Engineer: The target is the archaeal 50S ribosomal protein L18e: MTSANPLLRYASVMLERAAKEQKAPIWGVASRLLSGPTENRVAINLGRLSRIAAQDGALFVPGKVLGFGSIDKKVVVGAFSFSSSAKSKIESAGGTALTVEQFIKKYPKGSGVKLVK

The starting design is a 64-residue minibinder: MSEEEKKKLIISFYNGVAKALRKNGLDPDKHFYKVFDAMPEVVKTGRTKEARKKRREELVKELQ

Structure prediction before any mutation:
Amino acid sequence: MTSANPLLRYASVMLERAAKEQKAPIWGVASRLLSGPTENRVAINLGRLSRIAAQDGALFVPGKVLGFGSIDKKVVVGAFSFSSSAKSKIESAGGTALTVEQFIKKYPKGSGVKLVK
Amino acid sequence: MSEEEKKKLIISFYNGVAKALRKNGLDPDKHFYKVFDAMPEVVKTGRTKEARKKRREELVKELQ
Repeated sequence: MTSANPLLRYASVMLERAAKEQKAPIWGVASRLLSGPTENRVAINLGRLSRIAAQDGALFVPGKVLGFGSIDKKVVVGAFSFSSSAKSKIESAGGTALTVEQFIKKYPKGSGVKLVK
Repeated sequence: MSEEEKKKLIISFYNGVAKALRKNGLDPDKHFYKVFDAMPEVVKTGRTKEARKKRREELVKELQ
């Protein structure tokens, strides 16, 4: 058995530290969602993201973004992971797929960010 | 450093520290914050095998 997923643990620590350093509770919520039981971890398809997103908006997914569906809005999406098709489709619409670290650097306080649950 | 190289380094460093902690009778899950607090430094400066080994040994000593 692999020990705990080191990448997931690293991401959750980054989120928790960001919440404290930036006084931004959104990152604490995101850390808790990402580090929770596997069956409760967020996995969301692009079709559902498209319905949530605003043009030029920013969304954070504390989990995985899957490629089913389509998105034609320009959005900045941060997530723990993206399927290759999800990343490709986001970028084809003019948007950006960012890692947890990259997204926190861009939106340190989480202002205007929609947390996907 | 590429994101894939960074991921590989994170996994390698964590696994190395966890192994060393267990050999010294310490629970990696009780010390993971200290391991992951060191991770940005390791990603930036400790990319050689020797540098990672030295940092790993320092962490284990600090936690004993």

How does it sit?

Analyst: Every structure and outcome here is computed, and nothing is measured. On the binder's first helix, Lys7, Ile10 and Ile11 gather around target Leu7, flanked by binder Tyr14 on target Pro6 and binder Glu3 on target Thr99. The second helix lays Phe32, Tyr33, Phe36 and Met39 along the target helix bearing Arg9, Tyr10 and Val13. Salt bridges join binder Lys6 to target Glu101 and binder Asp37 to target Arg17.

Engineer: With that as the reference, take Phe32→Val/Phe36→Asn. Both rings rest on target Arg9 and Val13, and Phe36 also meets target Tyr10.

Analyst: The variant ranks far lower, and no reliable bound pose emerges. The smaller side chains probably cover too little of the target helix, though their effects cannot be separated.

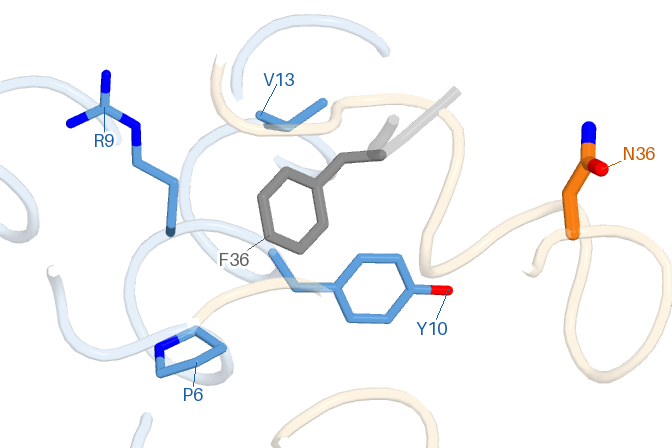
Phe36→Asn is overlaid on the reference pose, with the old side chain gray, the new one orange, and target Pro6, Arg9, Tyr10 and Val13 blue. In every panel, a dashed line is a polar contact in that particular model; only those that persist from model to model count as bonds in the text.

Engineer: What about Tyr14→Glu/Phe32→His/Tyr33→Trp? Tyr14 touches target Pro6, Phe32 covers target Arg9 and Val13, and Tyr33 meets that valine and hydrogen-bonds to target Glu16.

Analyst: It is far inferior by the score. The binder's placement becomes uncertain, perhaps because glutamate and histidine are too polar to replace rings lying against proline and valine.

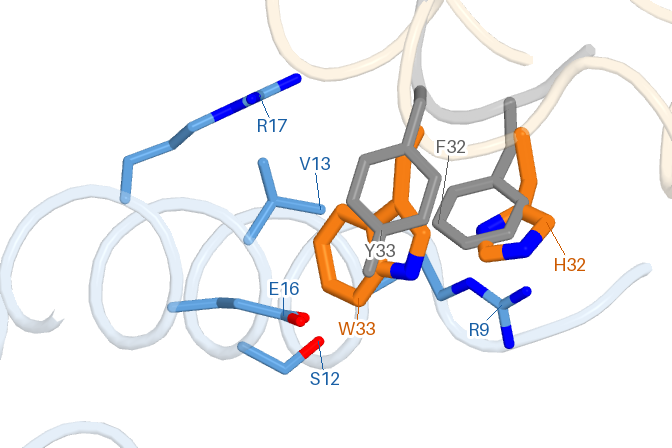
Tyr33→Trp and Phe32→His are overlaid on the reference pose beside target Arg9, Ser12, Val13, Glu16 and Arg17.

Engineer: And Lys7→Glu/Tyr14→Lys? The old residues lie against target Leu7 and Pro6, respectively.

Analyst: That ranks lower, with no dependable pose. Aromatic rings stack well on proline, so losing the tyrosine may matter, as may shortening the hydrocarbon stretch that lysine offers target Leu7.

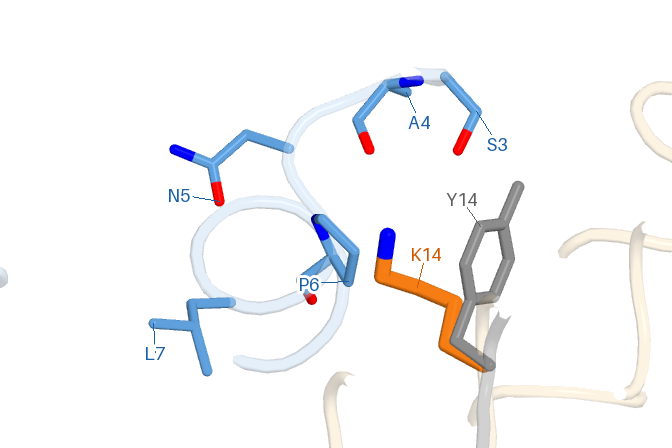
Tyr14→Lys is overlaid on the reference pose near target Ser3, Ala4, Asn5, Pro6 and Leu7.

Engineer: Consider Ile10→Val/Phe36→Tyr. Ile10 contacts target Leu7 and Tyr10, while Phe36 contacts target Arg9, Tyr10 and Val13.

Analyst: The two designs rank about level, so the reference stays. Val10 keeps the same partners, Tyr36 lies across target Tyr10, Val13, Met14 and Arg17, and binder Asp29 gains contact with target Met1 and a backbone hydrogen bond to target Arg9. Both mutations may be tolerated, or their effects may cancel.

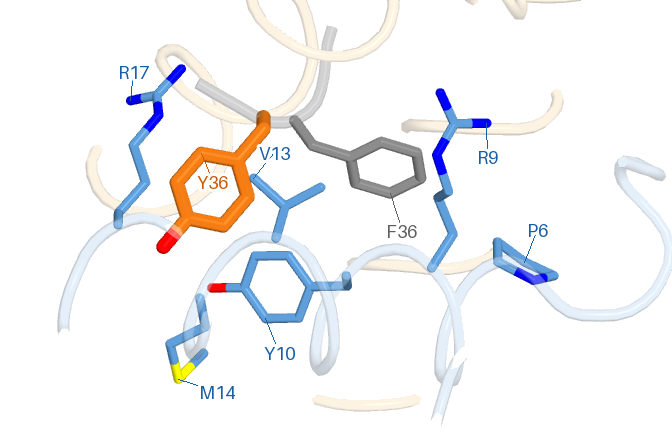
Phe36→Tyr is shown with target Pro6, Arg9, Tyr10, Val13, Met14 and Arg17.

Engineer: How about Val17→Leu/Ala38→Val, in the first and second helices? Neither residue touches the target consistently.

Analyst: This variant ranks higher and becomes the reference. The new residues make no lasting target contact either, so contacts don't explain the gain. Larger nonpolar groups might improve the binder's own packing.

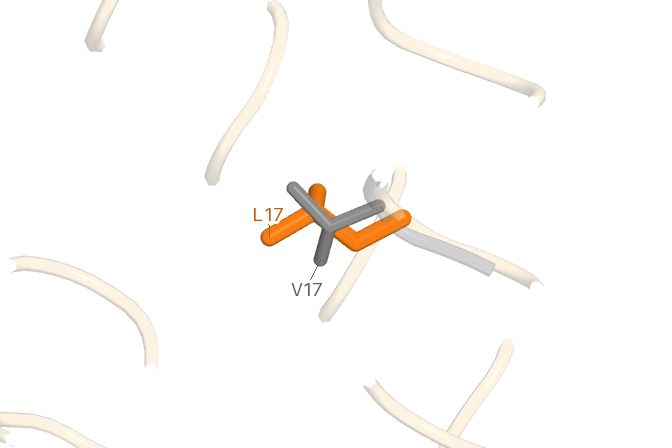
Val17→Leu is shown, with no target residue near enough to draw.

Engineer: Next is Tyr33→Pro/Pro40→Lys/Thr48→Ser. Tyr33 leans on target Val13 and Glu16, hydrogen-bonding to the latter. Pro40 grazes target Tyr10, and Thr48, in a loop, has no regular target partner.

Analyst: It is superior by the score, and all three mutations carry forward. Pro33 gives up the tyrosine's contacts and makes a backbone hydrogen bond to target Arg17. Lys40 and Ser48 add no contacts. Proline constrains the backbone, so relocating it may settle the second helix more favorably, but no mutation is isolated.

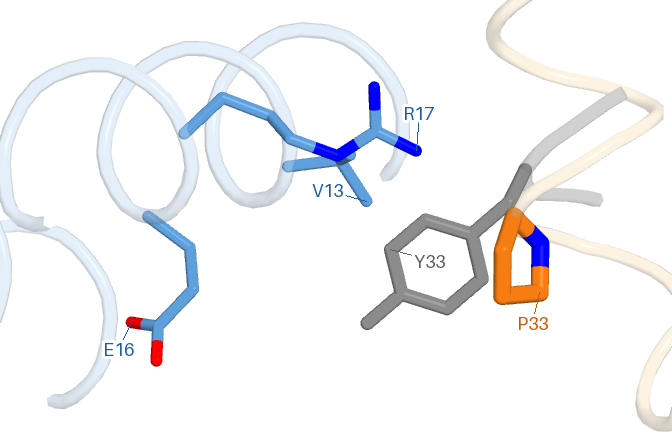
Tyr33→Pro appears beside target Val13, Glu16 and Arg17.

Engineer: What of Tyr14→Asn/Pro33→Ile/Phe36→His? Tyr14 sits on target Pro6, Pro33 has that backbone bond, and Phe36 now spans target Tyr10, Val13, Met14 and Arg17.

Analyst: It ranks lower. Asn14 still meets target Pro6, but Ile33 only brushes target Val13 and Arg17, without the hydrogen bond, and His36 no longer reaches that arginine. A looser hold on it and smaller, more polar packing groups are plausible causes.

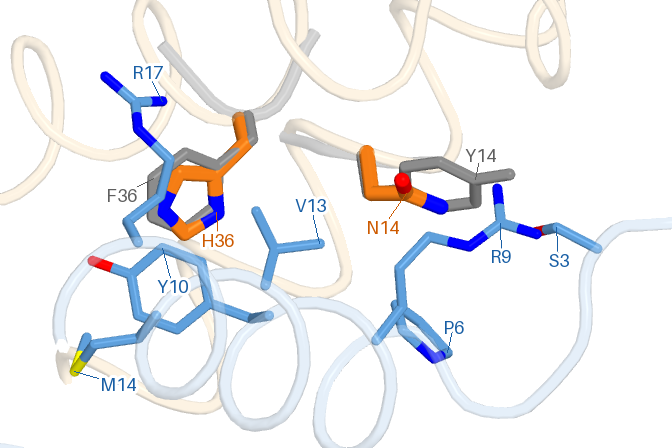
Phe36→His and Tyr14→Asn are shown with target Ser3, Pro6, Arg9, Tyr10, Val13, Met14 and Arg17.

Engineer: And Asp29→Tyr/Phe32→Gln/Lys40→Asn? Loop residue Asp29 touches target Met1 and forms a salt bridge with target Arg9. Phe32 covers target Arg9 and Val13, and Lys40 skims target Tyr10.

Analyst: By the score it is far inferior, and its pose is unresolved. Target Arg9 is offered neither the acid nor the ring it had, which may account for the drop.

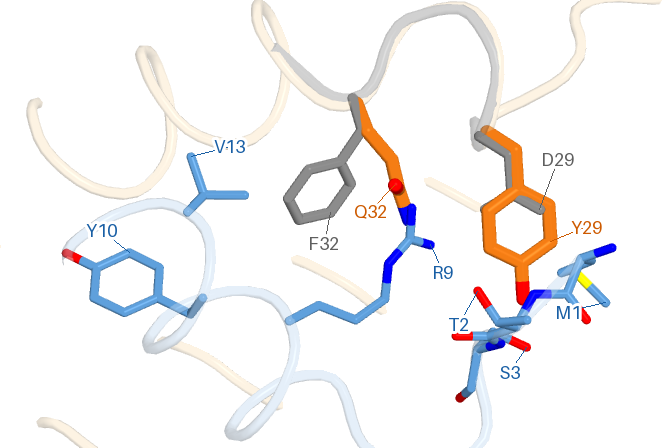
Asp29→Tyr and Phe32→Gln are overlaid on the reference pose with target Met1, Thr2, Ser3, Arg9, Tyr10 and Val13.

Engineer: Take Phe32→Asp/Phe36→Trp/Val43→Gln. The two rings share target Val13 and together reach from target Arg9 to Arg17, while Val43 just grazes target Tyr10.

Analyst: This ranks far lower, without a trustworthy pose. A charge beside nonpolar target Val13 is probably costly, and tryptophan may be too bulky at binder position 36.

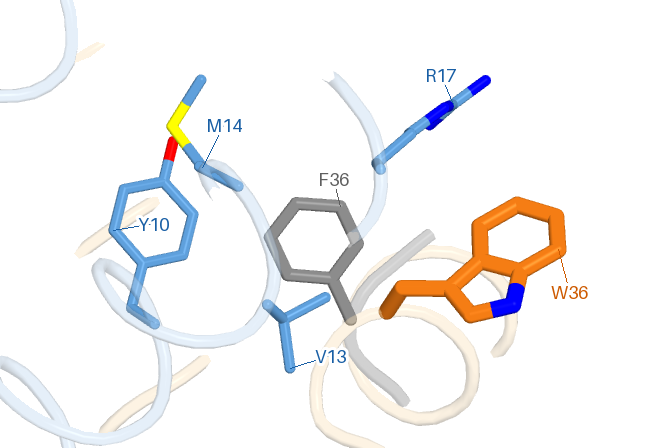
Phe36→Trp appears with target Tyr10, Val13, Met14 and Arg17.

Engineer: How does Lys6→Met/Tyr14→Trp/Pro33→Lys fare? Lys6 pairs with target Glu101, Tyr14 rests on target Pro6, and Pro33's backbone bonds to target Arg17.

Analyst: It is inferior by the score. Met6 loses the salt bridge, while Trp14 stays on the proline. Lys33 keeps the backbone bond and pairs with target Glu16, but comes close to target Lys20. That repulsion and the lost bridge may outweigh the new pairing.

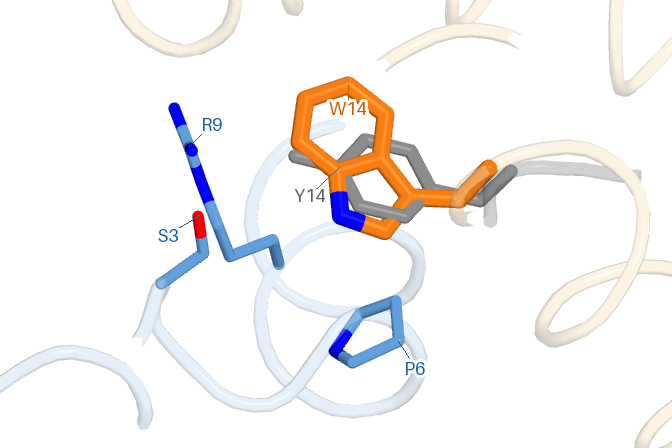
Tyr14→Trp is shown beside target Ser3, Pro6 and Arg9.

Engineer: And Tyr14→Trp/Asp37→Lys? That changes the ring on target Pro6 and the acid paired with target Arg17.

Analyst: The variant ranks far lower. Trp14 retains its contact and binder Asp29 gains a backbone hydrogen bond to target Arg9, but Lys37 finds no stable partner. Reversing the charge opposite an arginine is the likeliest cause, although tryptophan may contribute.

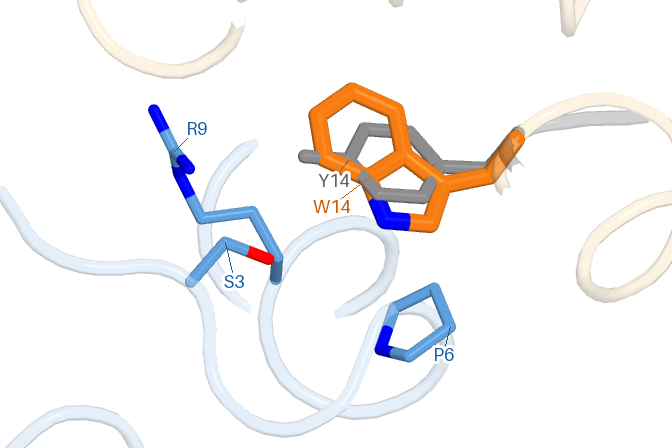
Tyr14→Trp in this variant appears with target Ser3, Pro6 and Arg9.

Engineer: What about Gly16→Asp/Arg47→Ala/Arg56→Ala? These lie in the first helix, a loop and the third helix, all without persistent target contact.

Analyst: It ranks higher and is the new reference. The replacements also stay off the target, so contacts give no explanation. The binder becomes less positive, which might suit an arginine-bearing site, and replacing glycine might steady the first helix.

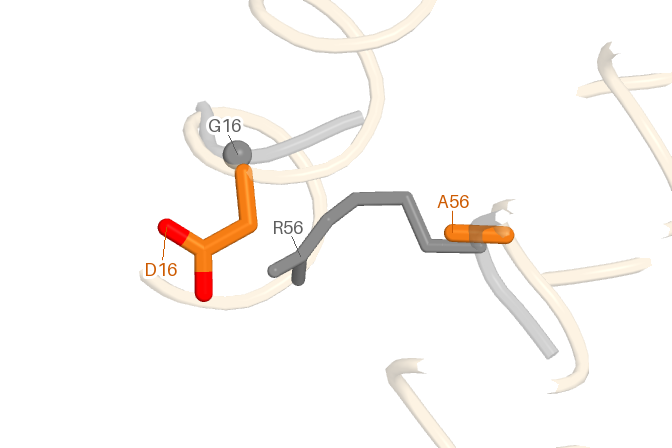
Gly16→Asp and Arg56→Ala are shown, with no target residue close enough to draw.

Engineer: Consider Phe32→Tyr/Phe36→Tyr. Phe32 lies on target Arg9 and Val13, and Phe36 on target Tyr10, Val13, Met14 and Arg17.

Analyst: The pair is superior by the score and joins the reference. Each tyrosine keeps the same partners, so the reason isn't evident. Hydroxyls may suit the polar surroundings of the arginines while the rings preserve packing. Phe36→Tyr also appears in the level result with Ile10→Val, but that background differs, so neither tyrosine earns sole credit.

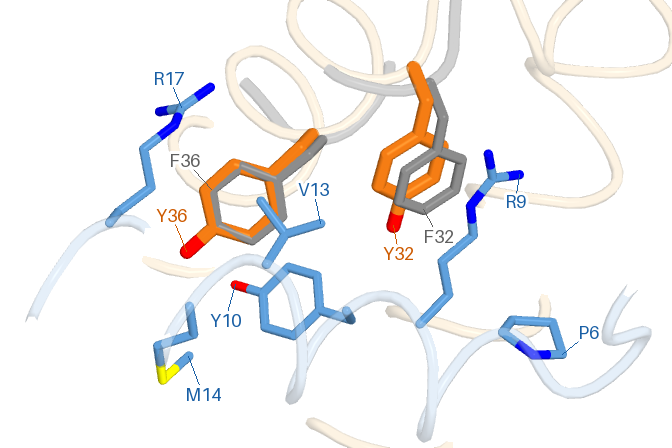
Phe36→Tyr and Phe32→Tyr are shown with target Pro6, Arg9, Tyr10, Val13, Met14 and Arg17.

Engineer: Next is Lys7→Arg/Asp37→Ala. Lys7 leans on target Leu7, and Asp37 bridges to target Arg17.

Analyst: It ranks far lower, and the binder has no convincing placement. Alanine cannot form the salt bridge, which fits the steep drop with Asp37→Lys, though both variants carry another mutation.

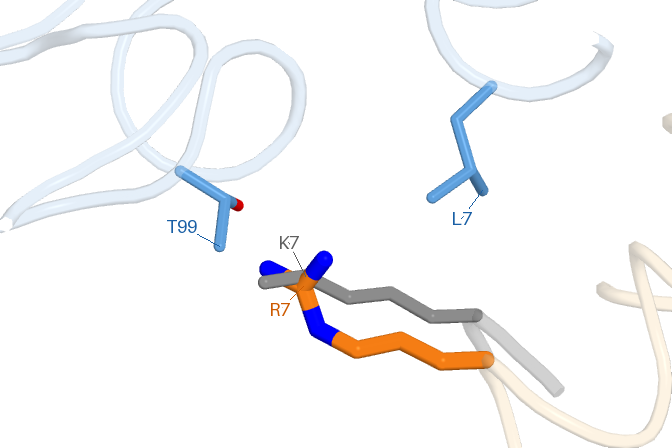
Lys7→Arg is overlaid on the reference pose near target Leu7 and Thr99.

Engineer: And Ile10→Leu/Pro33→Leu/Met39→Ala? Ile10 and Met39 both contact target Tyr10, Ile10 also meets target Leu7, and Pro33 has its backbone bond to target Arg17.

Analyst: That is far inferior by the score, with a pose too uncertain to read. Trimming methionine and reshaping isoleucine could loosen the packing around target Tyr10, and removing proline could shift the second helix.

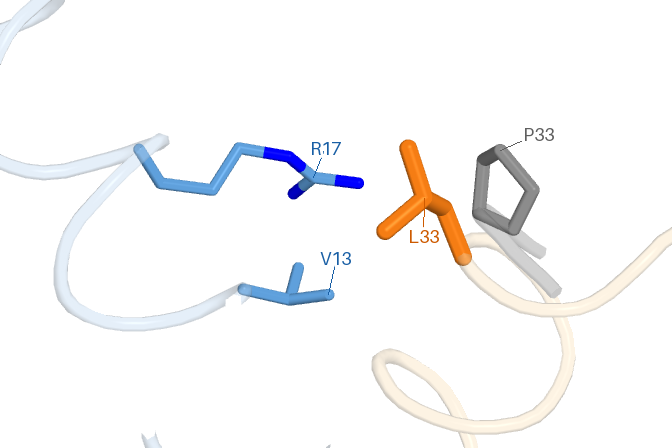
Pro33→Leu is overlaid on the reference pose beside target Val13 and Arg17.

Engineer: What about Asp29→Glu/Met39→Tyr? Asp29 pairs with target Arg9, and Met39 rests against target Tyr10.

Analyst: It ranks far lower and yields no reliable pose. Charge is preserved, so shape is the likelier problem: a rigid ring may not fit where flexible methionine does, or the longer acid may be poorly positioned.

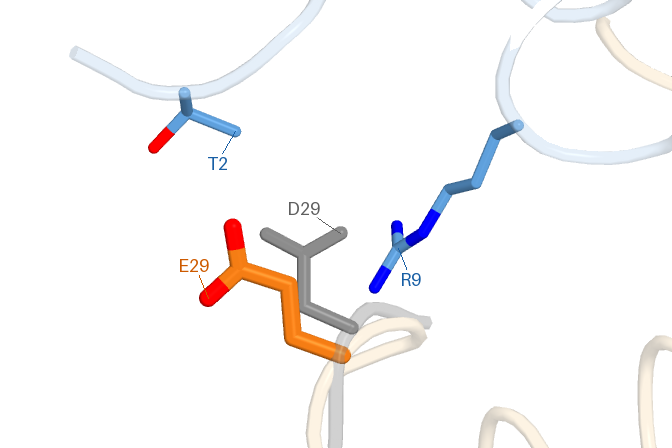
Asp29→Glu is overlaid on the reference pose with target Thr2 and Arg9.

Engineer: Which design is best overall?

Analyst: The one combining Val17→Leu/Ala38→Val, Tyr33→Pro/Pro40→Lys/Thr48→Ser, Gly16→Asp/Arg47→Ala/Arg56→Ala and Phe32→Tyr/Phe36→Tyr. It ranks far higher than the start, and its interface is predicted with confidence.

Its sequence is: MSEEEKKKLIISFYNDLAKALRKNGLDPDKHYPKVYDVMKEVVKTGASKEARKKRAEELVKELQ

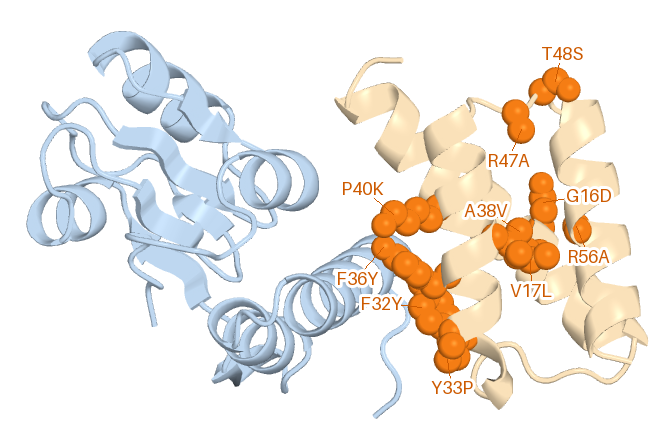
The whole final complex shows the target in pale blue and the binder in pale orange, with side chains that differ from the start as orange spheres.

Engineer: So what does this target want from a binder?

Analyst: The predictions favor a nonpolar center bordered by complementary charges. Binder positions 32 and 36 suit phenylalanine or, in the best design, tyrosine, covering the target helix from Arg9 to Arg17. Binder Ile10 and Met39 supply nonpolar packing for target Tyr10, binder Lys7, Ile10 and Ile11 for target Leu7, and binder Tyr14 offers a ring to target Pro6.

Around that center, they favor aspartates at binder positions 29 and 37, facing target Arg9 and Arg17, and lysine at binder position 6, facing target Glu101. Proline at binder position 33 goes with a backbone bond to target Arg17. Away from the interface, slightly larger nonpolar residues and less positive charge accompany gains.

They disfavor small or strongly polar replacements for the binder's rings at 14, 32 and 36, loss of its acid at 37, and alanine or tyrosine at 39. Every variant introducing tryptophan also ranks lower. Because the mutations come in groups, each preference remains an inference about predicted binding.